# Designing a minibinder against a SUKH-4 family immunity protein

A surface that mixes carboxylates with aromatic and aliphatic side chains poses a chemical problem: a binder must cover the nonpolar groups without stripping water from charges that it cannot pair. Our target, a SUKH-4 family immunity protein from an unclassified Streptomyces, presents such a site. All structures and outcomes here are model predictions, not experimental results.

Target sequence: MPHAVDRSVMEAAFGPDVLVTLDEDTVSGVPHAATRAFLVDVGLPDETDKWFELDEGFSEGDVRLGEIYPEVGAHYGNLPEGGLDWISLGAIPYDDIAVDHTTGTVWCLPDGSSEIYPLNKDIHSFAAFLCALERERPNYDLAVAGGIADPEAAAARLAEEFTRLDPTSVDRPEGTWQRVLGYVREAIPE

Starting binder: MRRRKLTPEEEEEVEEIREEMRDEIDRLEDFLENNENPSKYDRYKYRKAKYRFSWFLRYPAHYLRR

Structure prediction before any mutation:
């Protein structure tokens, strides 16, 4: 397996109590082994007020995109054959996020477009971006006590790290990660 | 951006969007409260609408640029 985020890295960023994993039975129909292993052994954060919001039914195994969103293929004209069986993960401001269960590619289903696009090469890269955002949080989120915030510098470091970890993930000027970096540059806590 | 003043036109646009998002949430709440057996999709739409509204209230200027 390539280097990636493991359970301990995710626990450092989010805490063990919020990471949700899936039962092996739930993912038995997922051919992509690295994705299965991540979903069973590592998990994703179920936490409010963070960048990623996990789908409500995820912990109960209700994860198939076509069951959650029956009209997804009518809405997104370029949804590949088999996209109804993709694993829905959740949302990052305004966009739905799913992983192709056969290739491991993480896709963005954008709120403002009828065309999906690849967001991250795999779920490990997607999770690594989430960890990086939390690691940098004291440097851009004024609500985090005690820090001297420099949001522009934090966004620059994040952009460099995103590019290093998953080069094409930030190529779209209006893509999910560029929008997140825009929020970081201008983040003011409520 | 989020620290800059919105123009009067931007403020008016933000107000209109706020009302639209609130109305959508109200419709979905009413539907869910009066439906004995809402689908997974009905619940998904409601949760998504609430999530979008929360982010919009926090960062309206970013929404205008999306």
């Amino acid at each position: 397996m390539p280097h990636a985020v493991d359970r301990s890295v995710m626990e450092a960023a989010f805490g063990p109590d919020v990471l949700v994993t899936l039962d092996e039975d739930t993912v038995s129909g997922v051919p992509h082994a690295a994705t299965r292993a991540f979903l069973v052994d590592v998990g994703l954060p179920d936490e409010t007020d963070k960048w990623f919001e996990l789908d409500e039914g995820f912990s109960e195994g209700d994860v198939r995109l076509g069951e959650i969103y029956p009209e997804v293929g009518a809405h997104y004209g370029n949804l590949p054959e088999g996209g109804l069986d993709w694993i829905s993960l959740g949302a990052i401001p305004y966009d739905d996020i799913a992983v192709d269960h056969t290739t491991g590619t993480v896709w963005c289903l954008p709120d403002g477009s009828s065309e999906i696009y690849p967001l991250n090469k795999d779920i490990h890269s997607f999770a690594a971006f989430l960890c990086a955002l939390e690691r940098e949080r004291p440097n851009y989120d004024l609500a985090v006590a005690g820090g001297i915030a420099d949001p522009e510098a934090a966004a620059a470091r994040l952009a460099e790290e995103f590019t290093r970890l998953d080069p094409t993930s930030v190529d779209r000027p209006e893509g999910t990660w560029q929008r997140v970096l825009g929020y970081v540059r201008e983040a003011i806590p409520e | 951006m989020r620290r800059r003043k919105l123009t009067p036109e931007e403020e008016e646009e933000v107000e209109e969007i706020r009302e639209e998002m609130r109305d959508e949430i109200d419709r979905l709440e009413d539907f869910l409260e009066n439906n004995e057996n809402p689908s997974k999709y009905d619940r998904y739409k409601y949760r998504k609408a609430k999530y979008r509204f929360s982010w919009f209230l926090r960062y309206p200027a970013h929404y205008l640029r999306r």

The 66-residue binder meets the target mainly through its second and third helices. Each trial makes one or more swaps in the template, meaning the best design so far, and is compared with it. Swaps always name binder residues.

## Trial 1: Phe56Tyr

Phe56, in helix 2, hydrogen-bonds through its backbone to target Tyr94. After Phe56Tyr, the binder is predicted to lose affinity relative to the template. No reliable pose emerges. Tyrosine has the same backbone, so the original contact does not explain why an added hydroxyl hurts.

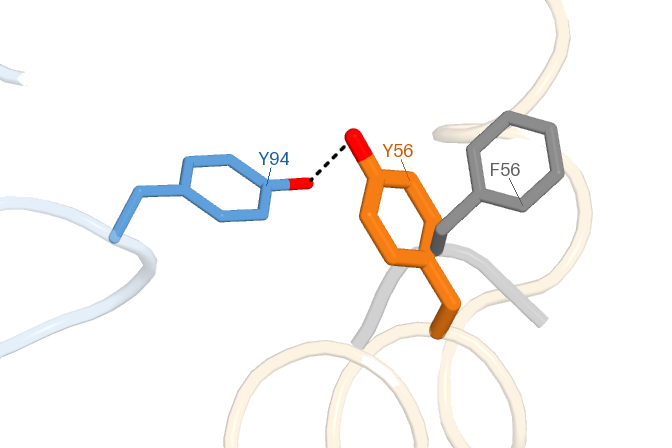
Phe56Tyr beside target Tyr94, with the old side chain gray, the new one orange and the target blue. Here and below, any dashes link polar atoms that lie close in one sampled model; the text goes by what most predictions agree on, which may be fewer bonds.

## Trial 2: Lys48Arg

Lys48, in helix 2, forms a salt bridge with target Asp96. Given Lys48Arg, predicted binding stays level, and the template is unchanged. Arginine keeps the bridge, rests against target Ala91 and hydrogen-bonds to the backbone of target Tyr94. The shared positive charge seems to matter more than these additions.

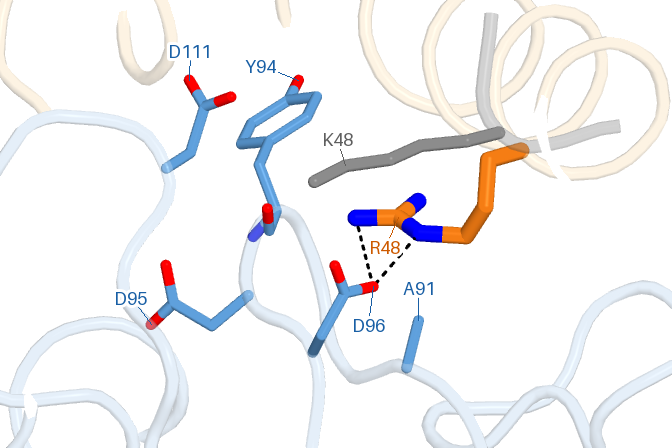
Lys48Arg with target Ala91, Tyr94 and Asp96.

## Trial 3: Lys40Gly, Tyr44Asp, Tyr51Pro

Along helix 2, Lys40 pairs with target Asp62 and Glu67, Tyr44 contacts target Ile68, Tyr69 and Asp96, and Tyr51 meets target Trp51, Glu53, Ala91 and Pro93. For this variant, we'd expect weaker binding than the template's. Its placement is uncertain. Glycine and proline may destabilize the helix, and aspartate may repel target Asp96, but the effects cannot be separated.

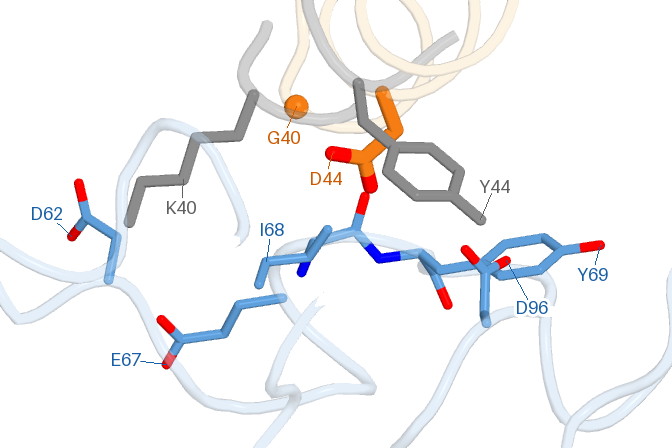
Tyr44Asp and Lys40Gly, laid onto the template's pose, with target Asp62, Glu67, Tyr69 and Asp96.

## Trial 4: Arg3Trp

Arg3, in the N-terminal loop, has no lasting target contact. The Arg3Trp variant's computed affinity probably stays level with the template's, so arginine remains. Tryptophan leans on target Glu186, and binder Arg47 gains a salt bridge to target Asp55. Restraining a loose terminus may cost as much as the contacts return.

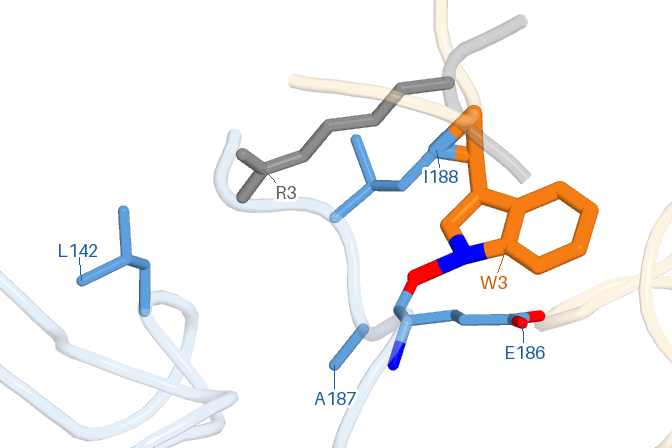
Arg3Trp near target Glu186 and Ile188.

## Trial 5: Arg2Gln, Arg47Tyr, Arg66Lys

Arg2 grazes target Ile188 and Pro189, Arg47 in helix 2 lies against target Glu56, and the C-terminal Arg66 pairs with target Asp111. The predicted binding outlook for these swaps is likely negative. The model settles on no clear pose. Removing two positive charges opposite an acidic surface is one plausible cause.

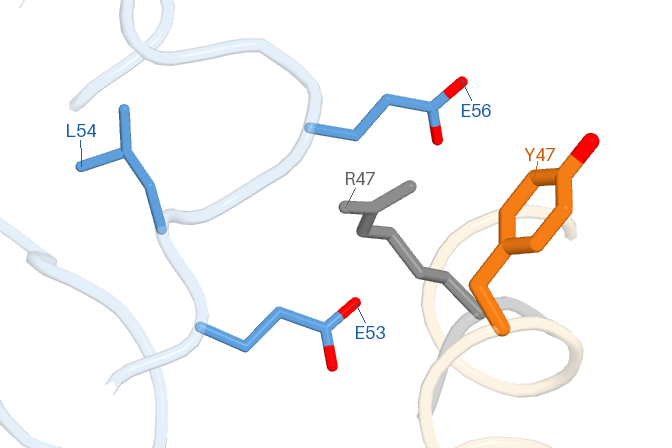
Arg47Tyr with target Glu53, Leu54 and Glu56.

## Trial 6: Tyr41His, Tyr44Lys, Arg65Val

In helix 2, Tyr41 covers target Tyr69 and Pro70, and Tyr44 covers target Ile68 and Tyr69. Arg65, in helix 3, has no regular partner. After these swaps, the binder is expected to lose affinity. No dependable pose is available, but a smaller ring and a flexible cation may cover this nonpolar patch poorly.

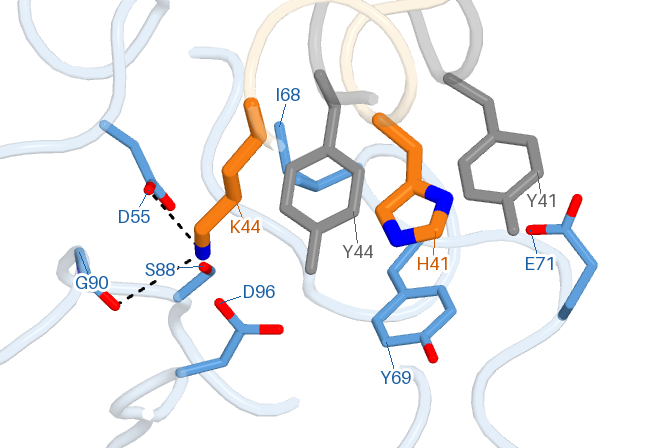
Tyr44Lys and Tyr41His with target Ile68, Tyr69 and Asp96.

## Trial 7: Lys48Ser, His62Gln, Tyr63Leu

Lys48 pairs with target Asp96. In helix 3, His62 contacts target Gly182, Tyr183 and Glu186, while Tyr63 rests on target Tyr94. Given these swaps, modelled binding drops sharply. The binder cannot be placed with confidence. It loses a charge and two rings at once, and any of these losses could contribute.

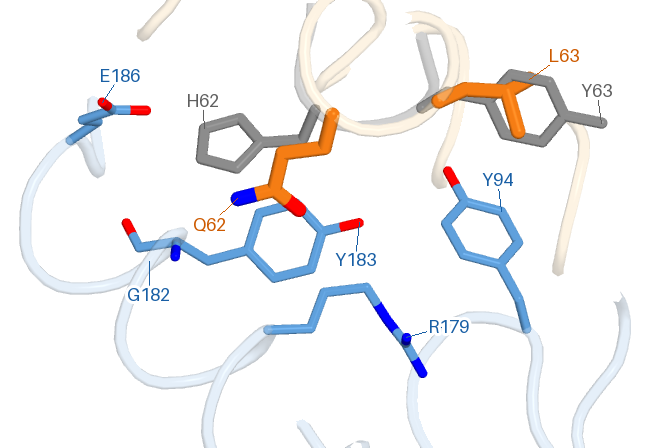
His62Gln and Tyr63Leu, laid onto the template's pose, with target Tyr94, Tyr183 and Glu186.

## Trial 8: Lys48Ala

Here Lys48, the partner of target Asp96, changes alone. For the Lys48Ala variant, we'd expect far weaker binding than the template's. No trustworthy pose results. Since arginine is tolerated and alanine is not, a long cationic side chain appears necessary. Its absence could also account for much of trial 7.

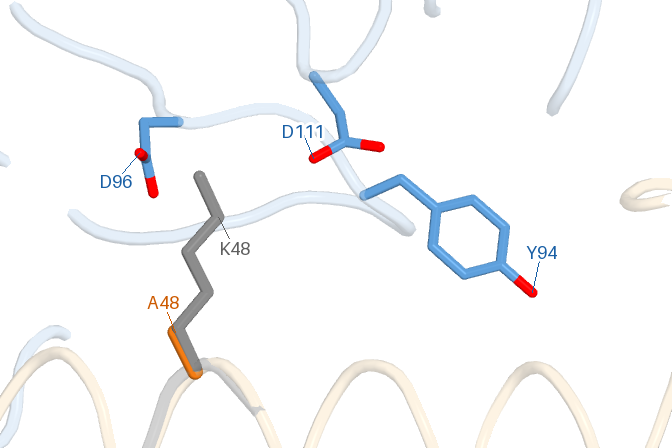
Lys48Ala, laid onto the template's pose, with target Tyr94, Asp96 and Asp111.

## Trial 9: Arg58Asn

Arg58, at the end of helix 2, makes no persistent target contact. The Arg58Asn variant's predicted affinity probably matches the template's, and the swap is not kept. Asparagine finds no partner either, which likely explains the indifference.

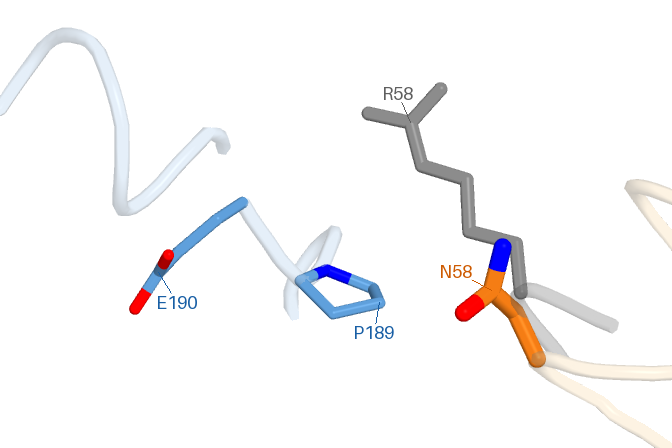
Arg58Asn with target Pro189 and Glu190.

## Trial 10: Arg43Glu, Leu57Asn, Arg58Phe

In helix 2, Arg43 brushes target Glu56, while Leu57 and Arg58 have no firm target contacts. The computed binding outlook for this trio is likely negative. The pose is unresolved. Glutamate may repel the acidic surface, or losing leucine may disturb the binder's own fold.

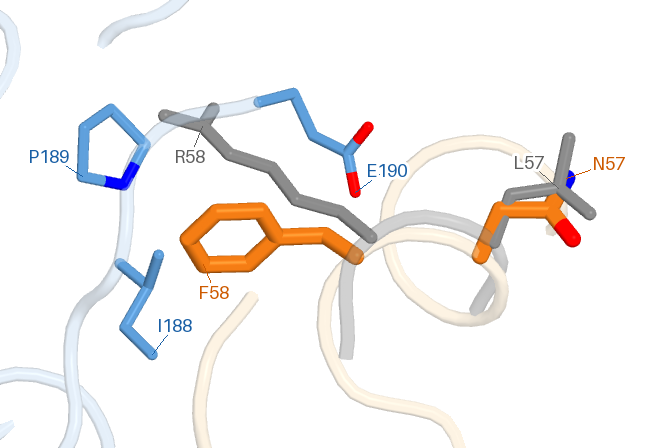
Arg58Phe and Leu57Asn, laid onto the template's pose, with target Ile188, Pro189 and Glu190.

## Trial 11: Met1Ser, Lys48Arg, Tyr51His

The template is still the starting design. Met1 has no stable target contact, and Lys48 pairs with target Asp96. Tyr51 hydrogen-bonds to the backbone of target Trp51 and lies over target Glu53, Ala91 and Pro93. After these swaps, the binder is predicted to gain affinity, and it becomes the template.

His51 keeps that packing but hydrogen-bonds to target Glu53 instead. Arg48 holds its contacts from trial 2 and also presses against target Asp96. Ser1 stays free, and binder Arg3 reaches target Pro189. Because Lys48Arg alone is neutral, histidine or the combination may be responsible, but no trial isolates the cause.

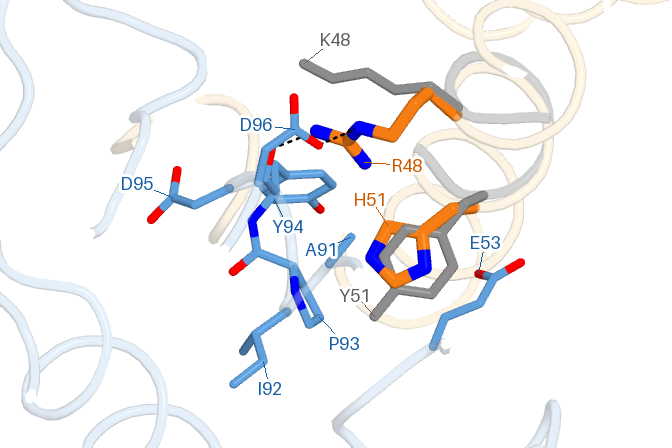
Tyr51His and Lys48Arg with target Glu53, Ala91, Pro93 and Asp96.

## Trial 12: Lys40Arg

Lys40, early in helix 2, bridges target Asp62 and Glu67. Given Lys40Arg, computed binding holds steady, so lysine stays. Arginine pairs with target Asp62 and Glu60, and binder Arg43 also reaches the latter. This looks like an even trade among nearby carboxylates.

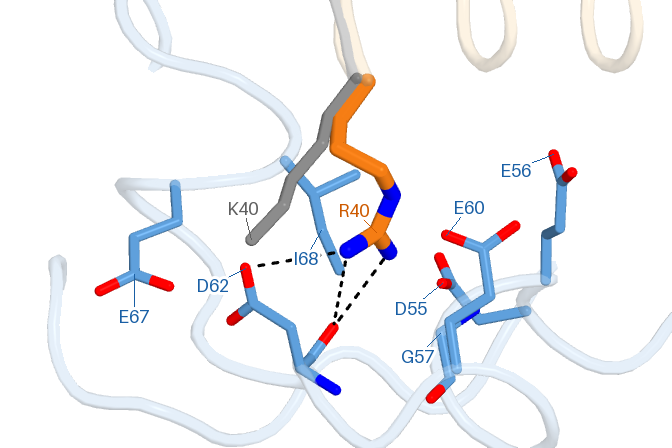
Lys40Arg with target Glu60, Asp62 and Glu67.

## Trial 13: Tyr44Trp

Tyr44 sits against target Ile68, Tyr69 and Asp96, hydrogen-bonding to the last. For the Tyr44Trp variant, we'd expect stronger binding, and it becomes the template. Tryptophan keeps the same neighbours without the hydrogen bond, and binder Arg48 now touches target Gly90. Broader aromatic coverage apparently outweighs the lost bond.

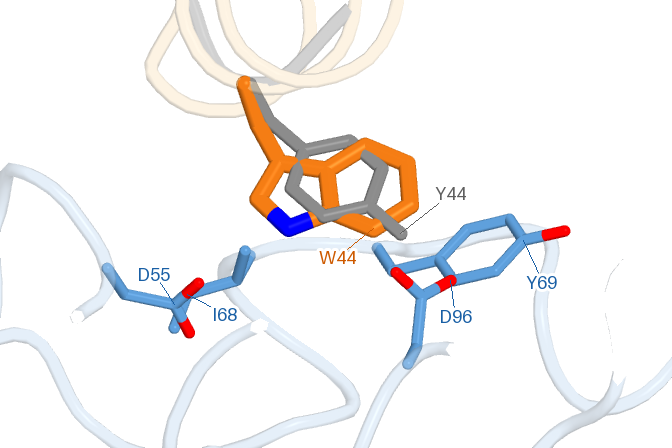
Tyr44Trp with target Ile68, Tyr69 and Asp96.

## Trial 14: Tyr59Gly

Tyr59, in the loop between helices 2 and 3, rests on target Tyr183, Ile188 and Pro189. The Tyr59Gly variant's modelled affinity probably rises above the template's, and the swap is carried forward.

Glycine only skims target Tyr94 and Tyr183, and binder Arg3 and Arg65 lose contacts. However, the backbone of binder Trp55 now hydrogen-bonds to target Tyr183, binder Arg43 pairs with target Glu56, and binder Arg47 bonds to the backbone of target Leu54. Less bulk or a freer turn may let the helices seat better.

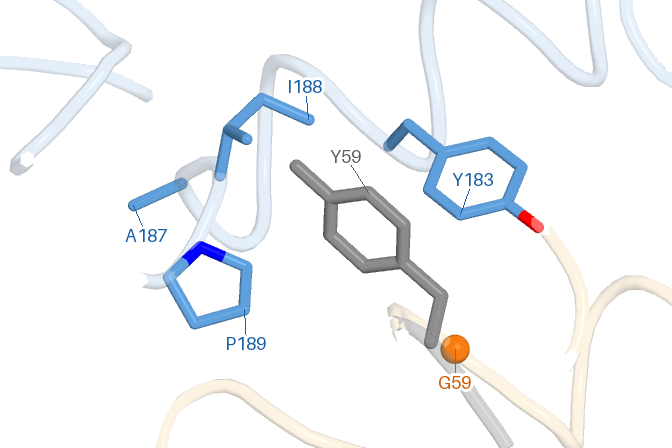
Tyr59Gly with target Tyr183, Ile188 and Pro189.

## Trial 15: Arg2Lys

Arg2, in the N-terminal loop, now lightly touches target Glu152. The predicted binding outlook for Arg2Lys is likely neutral, and the template stands. Lysine grazes target Glu152 and Glu186, suggesting that either cation serves at this fringe.

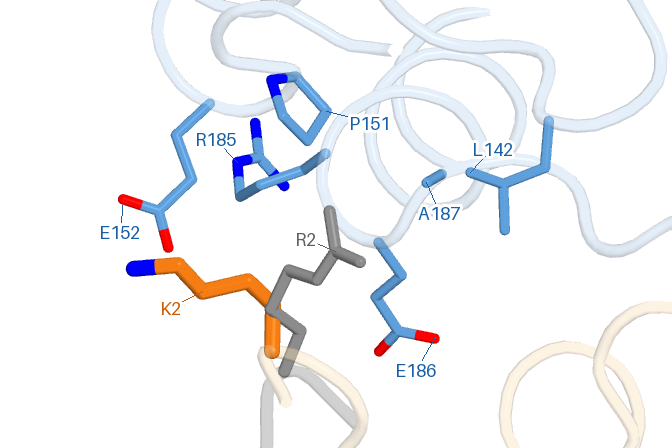
Arg2Lys with target Glu152 and Glu186.

## Trial 16: Ser54Phe

Ser54, in helix 2, has no consistent target contact. After Ser54Phe, the binder is expected to show parity in affinity with the template, so serine stays. The ring meets target Asp49. Binder His51 and Trp55 gain hydrogen bonds to the target backbone, while binder Arg48 and His51 lose some packing. The gains and losses may cancel.

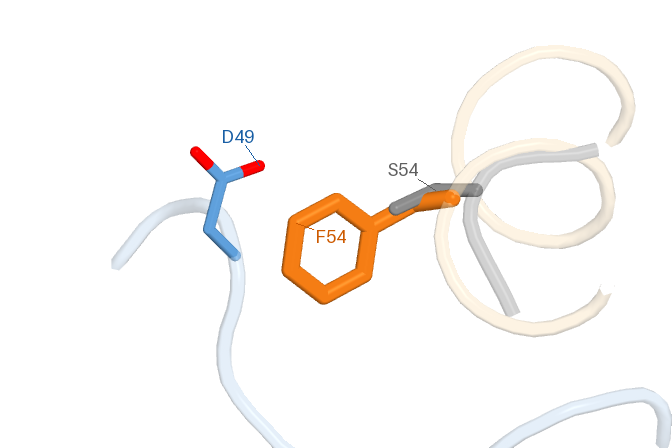
Ser54Phe beside target Asp49.

## Trial 17: Tyr41Phe, Trp44Tyr, Phe56Val

Tyr41 covers target Tyr69 and Pro70 and hydrogen-bonds to target Glu71. Trp44 lies on target Ile68, Tyr69 and Asp96, and Phe56 brushes target Tyr94 and Tyr183. Given these swaps, predicted binding drops steeply.

Phe41 keeps the packing but loses the hydrogen bond, Tyr44 regains its bond to target Asp96, and Val56 just reaches target Tyr94. Undoing trial 13 probably costs something. The missing hydroxyl at position 41 and a β-branched valine within a helix may add to the loss.

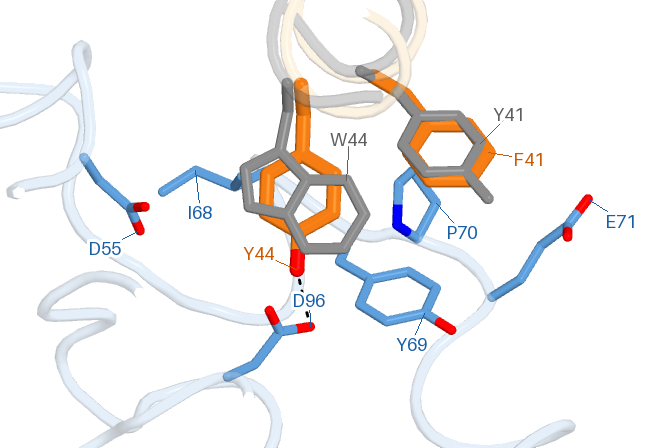
Trp44Tyr and Tyr41Phe with target Ile68, Tyr69, Pro70, Glu71 and Asp96.

## The resulting design

The best design comes from trial 14 and carries Met1Ser, Tyr44Trp, Lys48Arg, Tyr51His and Tyr59Gly. It is predicted to bind far better than the start, with a confidently modelled interface.

Final binder: SRRRKLTPEEEEEVEEIREEMRDEIDRLEDFLENNENPSKYDRWKYRRAKHRFSWFLRGPAHYLRR

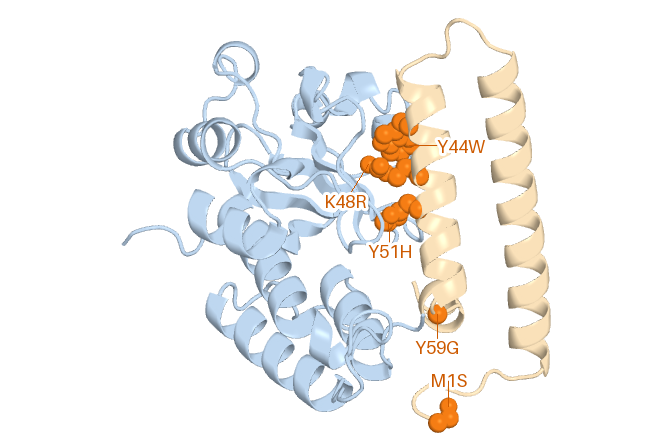
The final complex, with the target pale blue, the binder pale orange and side chains that differ from the start as orange spheres.

## What this target wants

The predictions favor a helix that offers long cations to the acids and rings to the nonpolar patches. The clearest need is lysine or arginine at binder position 48, facing target Asp96. Tryptophan is preferred to tyrosine at 44, over target Ile68 and Tyr69, and glycine to tyrosine in the loop at 59.

Other positions carry the modelled interface without being tested singly. Binder Tyr41 covers target Tyr69 and Pro70, binder His51 bonds to target Glu53, and binder Trp55 nestles among target Trp51, Pro93, Tyr94 and Tyr183. Binder His62 and Tyr63 add rings against target Tyr183 and Tyr94, while binder Arg52 and Arg66 pair with target Asp111.

The predictions disfavor a short neutral residue at binder position 48 and tyrosine at 56. They also disfavor combinations that introduce acids or helix breakers into helix 2, or that strip away interface cations and rings. Extra aromatic contacts at positions 3 and 54 bring no predicted benefit.